# A nanobody against a DUF4440 domain, substitution by substitution

A tryptophan on a helix, joined by a tyrosine and a phenylalanine, gives this site its aromatic character. It belongs to a DUF4440 domain-containing protein from Sphingomonadales, and the binder facing it is a nanobody. Every structure and effect here is computed, with each outcome judged from a predicted interface and none measured.

Target sequence: MDAALAGFTEAMDRCWLEQRFGDLAAYLAEDVVMVAPGGSQRISGLDAAIESYRAFMRRSEIRAFRAFDHIVTERGPAAVIEYGWHMAWADGDGEHEANGREILALARRDAGWRVIWRMQLTA

Starting nanobody: EVQLVESGGGLVQAGGSLGLSCSASGLILSDSNNGWYRQAPGKQREFVARIPNIFPQSYADTVKGRFTISRDNAKNTVYLQMNSLKPEDTAVYYCSSRTDSDTKYWGQGTLVTVSS

The predicted pose of the binder on its target:
């Protein structure tokens, strides 16, 4: 029941929402795996993950982002955070919105908790 | 040379389903922003769906809830599953890929005809 897990996802989301992409290194493991909605795609590694956030934000203007109903499960050096989200954004093809859930698997590392695996599910 | 090749188009009755595939060569789809667009006779090409790397897919309002975009990185293929098809969905469907250098590639298209 580590206090550092409270607000973890909110702090991580502020990094990319405020376009502080390098700061994501404090939240993502160097060997992180990120799985796209439906399991159709995955990327591996911190640099690839950061570039994916950067590429999306380069082409997109965020209209709204909400995260809610966070559930934290801590088991020794491992934790899982699950939460709901809504995002609205614009790009060259118009206005978009999506809802879903995100599941983060975290490991305790020397410098703190790090996401080692992430799955996103859309409605 | 970059090639995107669509397949899976055909004739289907209203209310039916159809799955489209887009295979890529000369380009790794997981490094790109992939999408589907469509063009009905006499109309401009319009956005249908997009799948970014780690961000949510997006859909045109006219297809939301009925169409699903997905990608299989091992097969270097992006898919469009189309359910609850309507005559208004009749069009040539094109897959697209946009790289980080902002180069956009298009396939030659596959025809989908939805009969009433």
């Amino acid at each position: 029941m580590d206090a550092a897990l409270a607000g973890f996802t909110e702090a991580m989301d502020r990094c990319w929402l405020e376009q502080r992409f390098g700061d994501l290194a404090a939240y993502l493991a160097e060997d992180v795996v990120m799985v796209a909605p439906g399991g159709s795609q995955r990327i591996s590694g911190l640099d690839a993950a950061i570039e994916s956030y950067r590429a999306f934000m380069r082409r997109s203007e965020i209209r709204a982002f909400r995260a809610f109903d966070h559930i934290v499960t801590e088991r020794g050096p491992a934790a899982v955070i699950e939460y709901g989200w809504h995002m609205a954004w614009a790009d060259g093809d118009g206005e978009h919105e999506a809802n879903g859930r995100e599941i983060l698997a975290l490991a305790r590392r020397d410098a703190g908790w790090r996401v080692i695996w992430r799955m996103q599910l859309t409605a | 040379e970059v090639q995107l090749v669509e397949s899976g188009g055909g004739l289907v009755q209203a209310g039916g389903s159809l799955g489209l595939s887009c295979s890529a060569s000369g380009l790794i789809l997981s490094d790109s922003n992939n999408g589907w667009y469509r063009q009905a006779p006499g109309k401009q090409r319009e956005f249908v769906a997009r799948i970014p790397n780690i961000f949510p897919q997006s859909y045109a309002d006219t297809v939301k809830g009925r169409f699903t975009i997905s990608r299989d990185n091992a097969k270097n293929t992006v898919y469009l599953q189309m359910n609850s098809l309507k005559p208004e969905d009749t069009a040539v469907y094109y897959c697209s890929s946009r790289t980080d250098s902002d180069t956009k590639y298009w396939g030659q298209g596959t025809l989908v005809t939805v009969s009433s």

Residues are numbered sequentially along each chain, without an antibody numbering scheme. All substitutions are in the nanobody, and each variant is compared with the reference, the best design up to that point.

## 1. p.Arg98Ile

Is it true that p.Arg98Ile leaves predicted binding unaffected? No, binding is predicted to rise. In CDR3, the binder's Arg98 lies against the target's Arg59, bringing like charges together. Isoleucine only grazes Arg59, so the gain probably comes from relieving that repulsion. This variant becomes the reference.

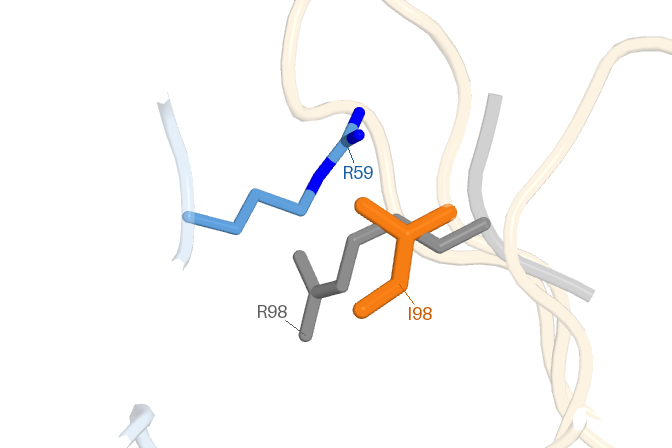
The site of p.Arg98Ile, with the old side chain gray, the new one orange and the target's Arg59 blue. In every panel, a dashed line is a polar contact in that particular model; only those that persist from model to model count as bonds in the text.

## 2. p.Pro56Arg

Does p.Pro56Arg compromise binding? Yes, severely, according to the prediction. The binder's Pro56, in CDR2, rests on the target's Trp85, Met87, Ala98 and Gln120. With arginine, no reliable bound arrangement emerges. A long, charged side chain probably suits this largely nonpolar strand surface poorly.

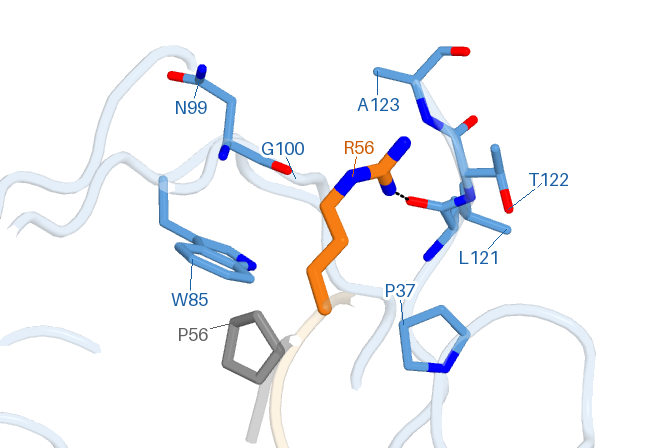
The p.Pro56Arg substitution, with target residues including Pro37, Trp85 and Thr122.

## 3. p.Phe55Tyr and p.Asp100Lys

Would p.Phe55Tyr with p.Asp100Lys impair recognition of the target? Yes, predicted recognition falls sharply. In the reference, Phe55 of CDR2 nestles among the target's Trp16, Tyr53, Phe56 and Met87. Asp100 of CDR3 makes a salt bridge and a backbone hydrogen bond with the target's Arg58, though it sits near the like-charged Glu51. The variant cannot be placed with confidence, and this pairing cannot separate the added hydroxyl from the reversed charge.

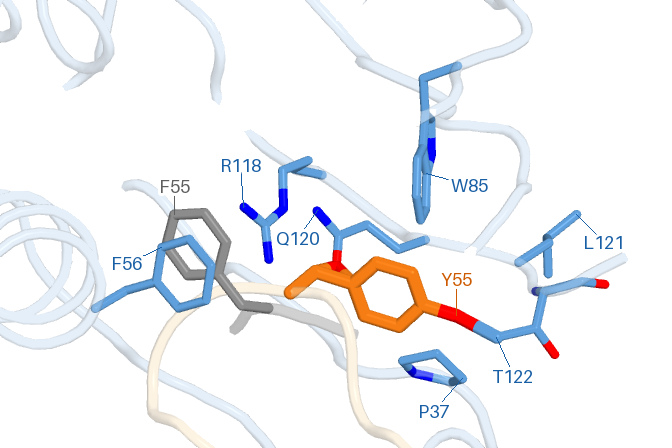
The p.Phe55Tyr substitution, with target residues including Phe56, Trp85 and Arg118.

## 4. p.Phe55Tyr

Does p.Phe55Tyr alone outperform the reference? No, it is predicted to bind far worse. The snug contact with the target's aromatic cluster gives way to an uncertain placement, so tyrosine is sufficient for a large loss. Its hydroxyl may lack room or a hydrogen-bonding partner there.

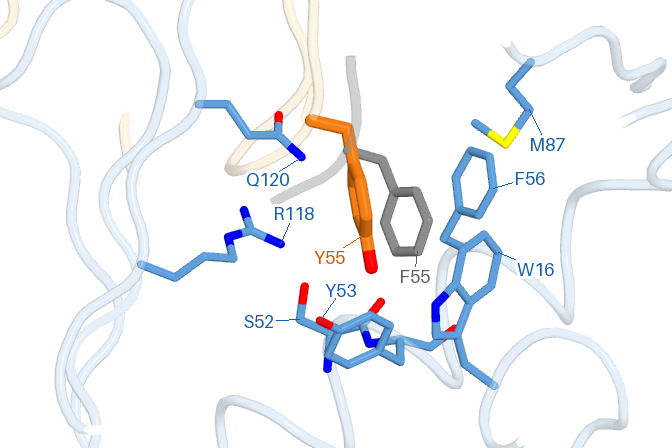
The p.Phe55Tyr substitution beside the target's Trp16, Tyr53, Phe56 and Met87.

## 5. p.Arg50Leu

Does p.Arg50Leu give better affinity than the reference has? No, predicted affinity is much poorer. The binder's Arg50, in CDR2, forms salt bridges with Asp91 and Asp93 in a target loop. Leucine instead leans on the target's His96, while the binder's Lys104 pairs with Asp93. That pairing apparently cannot replace an arginine well placed against the acidic loop.

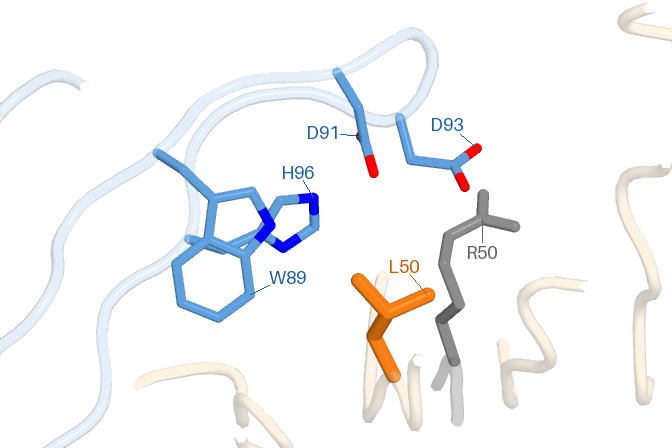
The p.Arg50Leu substitution with the target's Trp89, Asp91, Asp93 and His96.

## 6. p.Ile98Val and p.Asp102Phe

How would binding shift with p.Ile98Val and p.Asp102Phe? It is predicted to weaken greatly. Both CDR3 positions face the target's Arg59, which Ile98 brushes and Asp102 holds in a salt bridge. The variant has no dependable pose. Losing the charge pair is a plausible cause, but the substitutions arrive together.

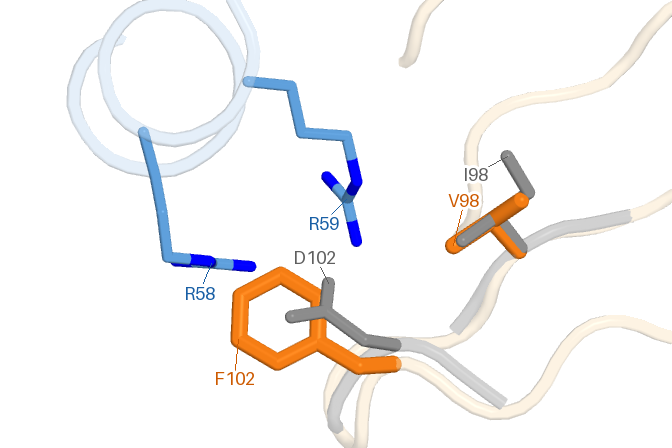
The p.Ile98Val and p.Asp102Phe substitutions laid onto the earlier design's pose, beside the target's Arg58 and Arg59.

## 7. p.Gln57Ser and p.Asp100Asn

Is it true that p.Gln57Ser with p.Asp100Asn leaves binding unchanged? No, modelled binding improves. In CDR2, Gln57 skims the target's Pro37, Trp89 and Thr122, whereas serine skims only Trp89. The binder's Asn100 keeps the backbone hydrogen bond to the target's Arg58, giving up both the salt bridge and the repulsion from Glu51. A neutral residue may suit these mixed charges, though neither substitution can be credited alone. Both enter the reference.

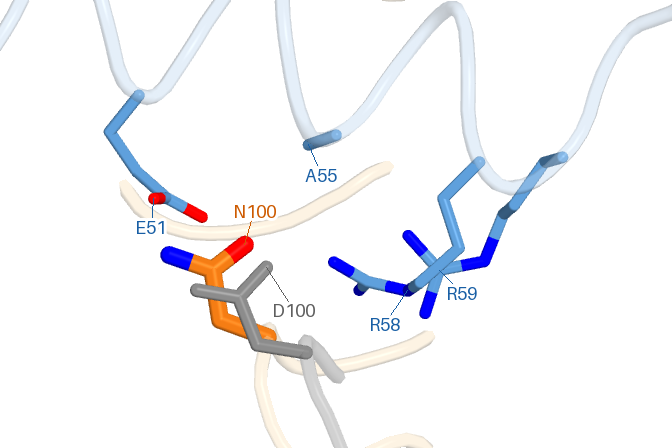
The p.Asp100Asn substitution with the target's Glu51, Ala55, Arg58 and Arg59.

## 8. p.Pro56Val

Does p.Pro56Val compromise binding? Yes, predicted binding declines. Like proline, valine touches the target's Trp85 and Ala98, but it trades Met87 for Trp89, Thr122 and a backbone hydrogen bond to Gln120. Nearby, the binder's Ile54 loses the target's Tyr53, and its Phe55 loses Trp16 while gaining Ser52. Proline's rigid ring may be what keeps these neighbors seated.

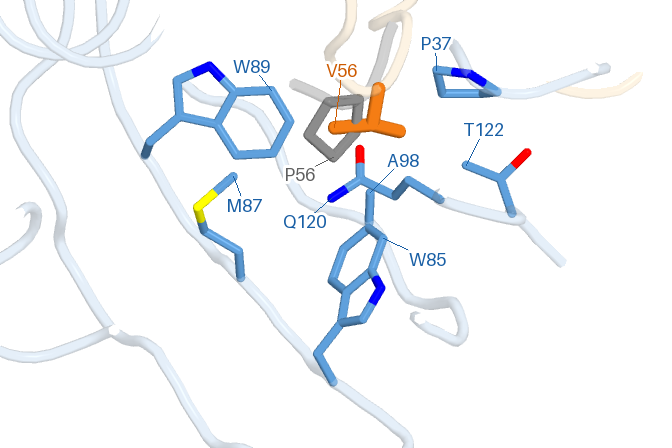
The p.Pro56Val substitution with target residues including Trp85, Met87, Trp89 and Gln120.

## 9. p.Phe55Tyr

Would p.Phe55Tyr impair recognition now that the reference carries Ser57 and Asn100? Yes, the predicted loss is again large. Phenylalanine still fits against the target's Trp16, Tyr53, Phe56 and Met87, while tyrosine yields no trustworthy complex. The difficulty seems to belong to this pocket, since it persists across references.

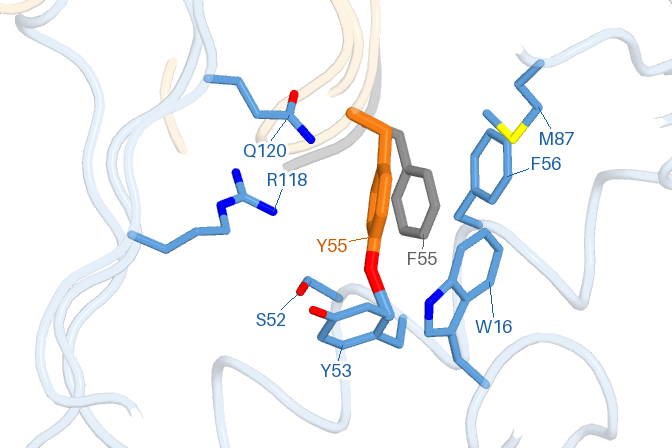
The p.Phe55Tyr substitution amid the target's Trp16, Ser52, Tyr53, Phe56 and Met87.

## 10. p.Pro56Ile and p.Ile98Arg

Does combining p.Pro56Ile with p.Ile98Arg outperform the reference? No, it falls far behind in predicted binding, and its position on the target is uncertain. It removes the proline resting on the target's Trp85, Met87 and Ala98, and swaps a light touch on the target's Arg59 for a like charge. Earlier variants make both substitutions suspect, but their shares are unknown.

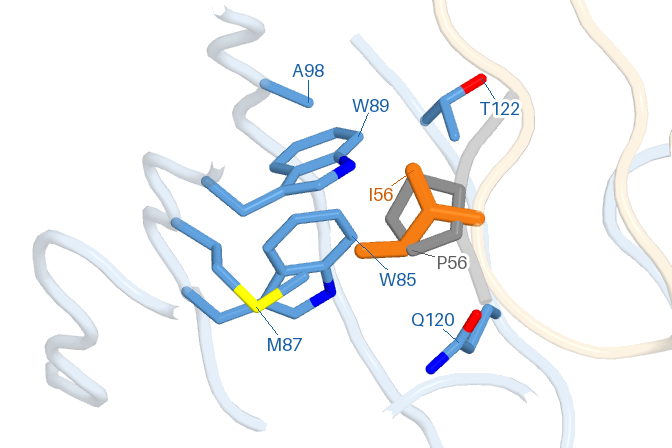
The p.Pro56Ile substitution with target residues including Trp85, Met87 and Ala98.

## 11. p.Lys104Glu

Does p.Lys104Glu give better affinity than the reference has? Yes, predicted affinity is better. Neither lysine nor glutamate at this CDR3 position touches the target steadily, so contacts do not explain the gain. An effect on overall charge or loop shape is possible. Glu104 is carried forward.

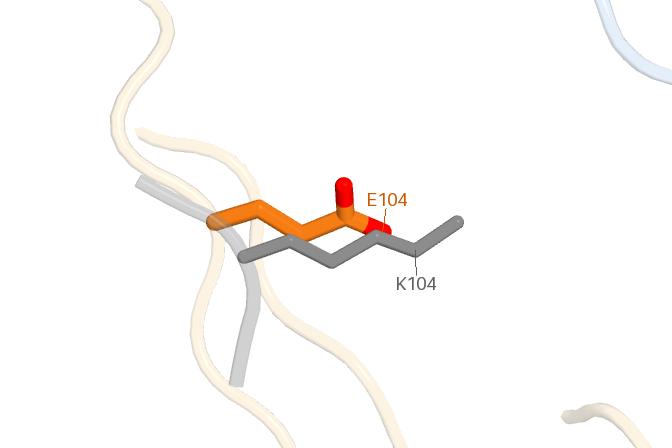
The p.Lys104Glu substitution, with no target residue close enough to be drawn.

## 12. p.Phe55Leu

How would binding shift with p.Phe55Leu? It is expected to weaken greatly. Leucine keeps the target's Phe56 but misses Trp16, Tyr53 and Met87. The binder's Pro52, Pro56 and Ile98 also lose contacts, although its Asn53 gains the target's Ile43. Hydrophobicity alone seems insufficient, and the pocket appears to need phenylalanine's broad, flat ring.

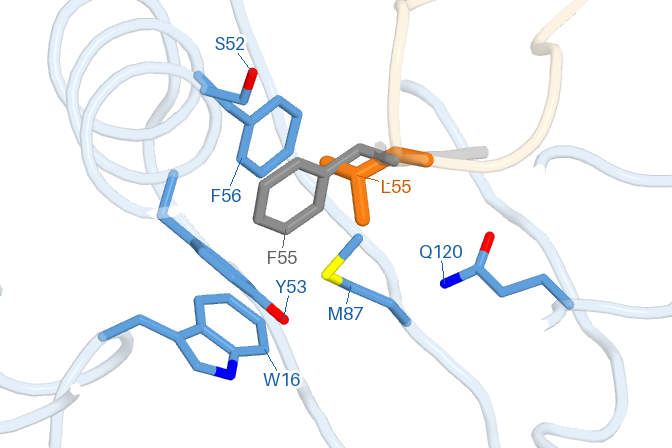
The p.Phe55Leu substitution with the target's Trp16, Tyr53, Phe56 and Met87.

## 13. p.Ser101Arg

Is it true that p.Ser101Arg leaves binding unaffected? Yes, predicted binding is essentially unchanged. Serine and arginine alike only graze the target's Arg58, suggesting that this CDR3 position is exposed enough to accept a large, charged side chain. The reference keeps serine.

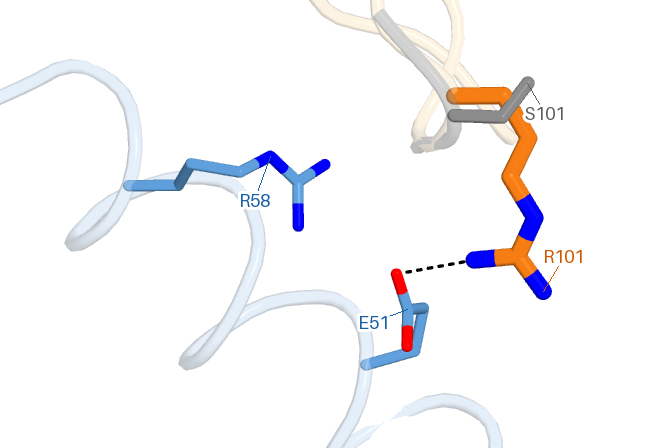
The p.Ser101Arg substitution near the target's Glu51 and Arg58.

## 14. p.Ile54Arg

Does p.Ile54Arg compromise binding? Yes, the modelled loss is large. In CDR2, Ile54 lies against the target's Met34, Ile43, Ser52 and Tyr53, with a backbone hydrogen bond to Arg118. Arginine retains all this and adds hydrogen bonds to Ser52 and Tyr53, but the binder's Asn53 loses its own bond to Ser52. Placing a positive charge in a largely nonpolar niche, close to Arg118, probably outweighs the additions.

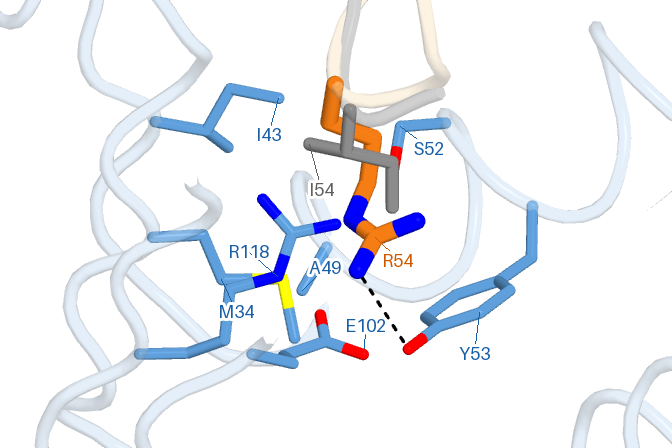
The p.Ile54Arg substitution with target residues including Met34, Ile43, Tyr53 and Arg118.

## 15. p.Ile98Val

Would p.Ile98Val alone impair recognition? No, predicted recognition holds steady. Valine rests against the target's Arg59 as isoleucine does, so either uncharged, branched side chain seems adequate. This points toward p.Asp102Phe as the problem in variant 6, although the reference has since changed. Ile98 stays.

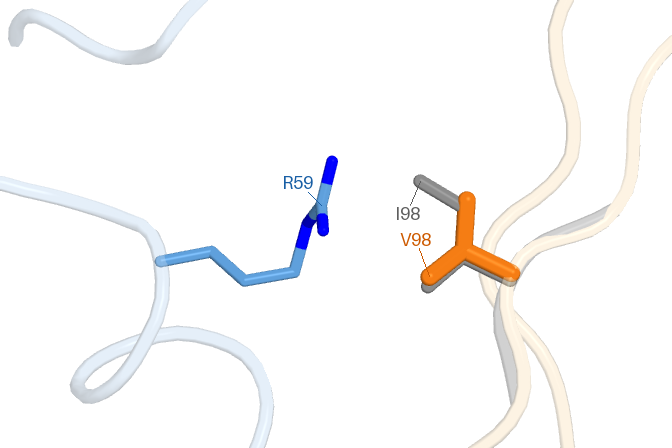
The p.Ile98Val substitution beside the target's Arg59.

## 16. p.Ser58Asp

Does p.Ser58Asp outperform the reference? No, its predicted binding is far weaker. The binder's Ser58, in CDR2, sits against the target's Trp89 and His96. Aspartate keeps both and hydrogen-bonds to His96, while the binder's Arg50 gains links to the target's Asp91 and His96. However, the binder's Pro52, Asn73 and Ile98 lose their packing on the target's Phe56, Gln41 and Arg59, respectively. The local gains may come at the cost of shifting the whole nanobody.

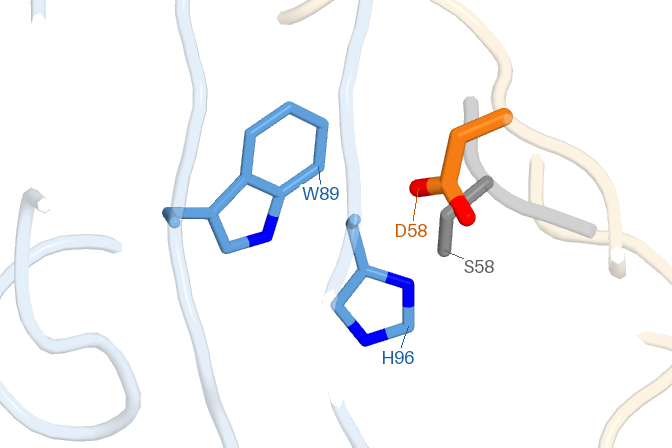
The p.Ser58Asp substitution with the target's Trp89 and His96.

## 17. p.Ser58Arg

Does p.Ser58Arg give better affinity than the reference has? No, computed affinity is much poorer. Arginine keeps the target's Trp89 and hydrogen-bonds to the backbone of Glu97, but leaves His96. The binder's Phe47, Pro52 and Pro56 come away from the target's His96, Phe56 and Met87, respectively. With either charge faring badly, a small, neutral residue seems the best fit.

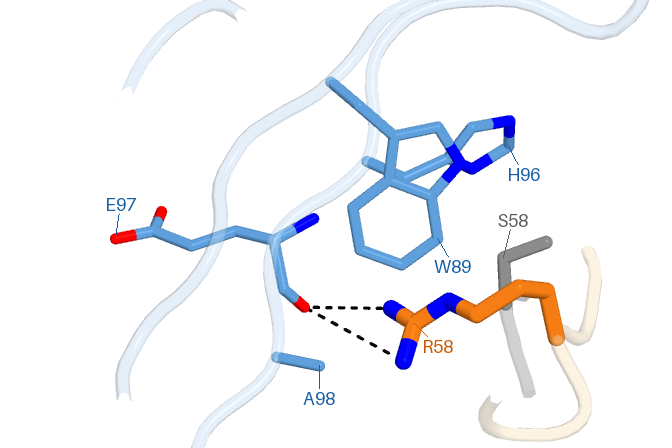
The p.Ser58Arg substitution with the target's Trp89, His96, Glu97 and Ala98.

## 18. p.Ile54His

How would binding shift with p.Ile54His? It is predicted to weaken. Histidine keeps the target's Met34, Ile43 and Arg118 and hydrogen-bonds to the Met34 backbone, but exchanges Ser52 and Tyr53 for Val35, Ala36 and Arg42. The binder's Asn53 loses its bond to the target's Ser52, and Phe55 loses Met87. The polar ring seems to draw CDR2 away from the helix.

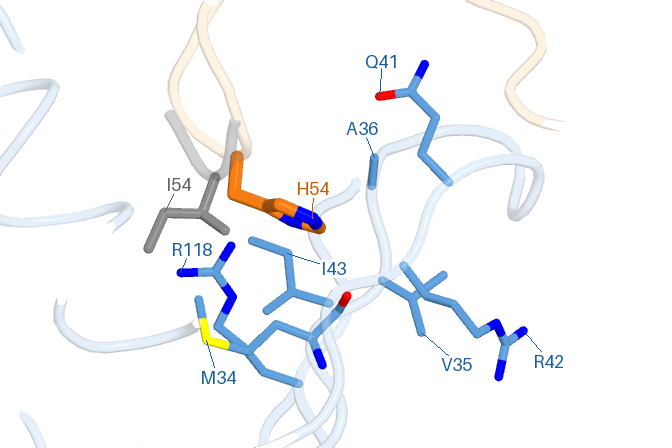
The p.Ile54His substitution with target residues including Met34, Val35, Ala36 and Ile43.

## 19. p.Ile54Asp

Is it true that p.Ile54Asp leaves binding unaffected? No, predicted binding drops. Aspartate forms a salt bridge with the target's Arg118 and stays against Ile43, but abandons Met34, Ser52 and Tyr53. The binder's Asn53 switches its hydrogen bond from the target's Ser52 to Gln41. Even a complementary charge apparently cannot make up for isoleucine's nonpolar fit.

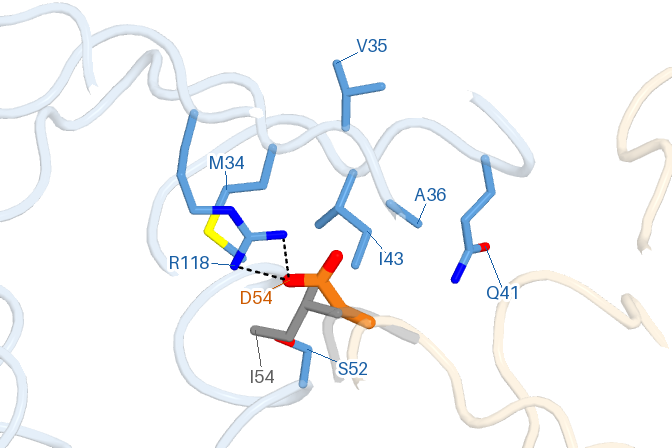
The p.Ile54Asp substitution with target residues including Met34, Ile43, Ser52 and Arg118.

## The resulting design

The best design overall is variant 11, which carries p.Gln57Ser, p.Arg98Ile, p.Asp100Asn and p.Lys104Glu. It is predicted to bind far better than the starting nanobody, and its interface is modelled with confidence.

Final nanobody: EVQLVESGGGLVQAGGSLGLSCSASGLILSDSNNGWYRQAPGKQREFVARIPNIFPSSYADTVKGRFTISRDNAKNTVYLQMNSLKPEDTAVYYCSSITNSDTEYWGQGTLVTVSS

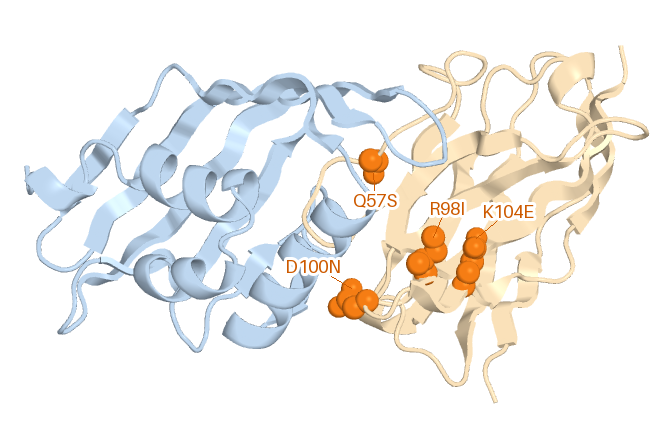
The whole final complex, with the target pale blue, the binder pale orange and the side chains that differ from the start as orange spheres.

## What does this target want from a binder?

The predictions favor a closely fitted CDR2 at the center. The binder's Ile54 supplies a nonpolar side chain for the target's Met34, Ile43 and Tyr53. Its Phe55 offers an unmodified aromatic ring to Trp16, Tyr53, Phe56 and Met87, and its Pro56 sets a compact, rigid ring on Trp85, Met87 and Ala98. Beside these, they favor a small, neutral Ser58 against the target's Trp89 and His96, and a positive Arg50 facing the Asp93 loop. The binder's framework residues Tyr37, Phe47, Arg71 and Asn73 also make contact, but are untested.

In CDR3, the predictions favor isoleucine or valine at position 98 and, less certainly, Asp102 paired with the target's Arg58 and Arg59. Asn100 and Ser57 are supported only as a pair, Glu104 helps without steady contact, and position 101 tolerates arginine.

They disfavor arginine at binder position 98, charged or polar replacements for Ile54, tyrosine or leucine at 55, replacing Pro56, and either charge at 58. Above all, they favor keeping the CDR2 packing intact over adding a hydrogen bond or salt bridge that disturbs it.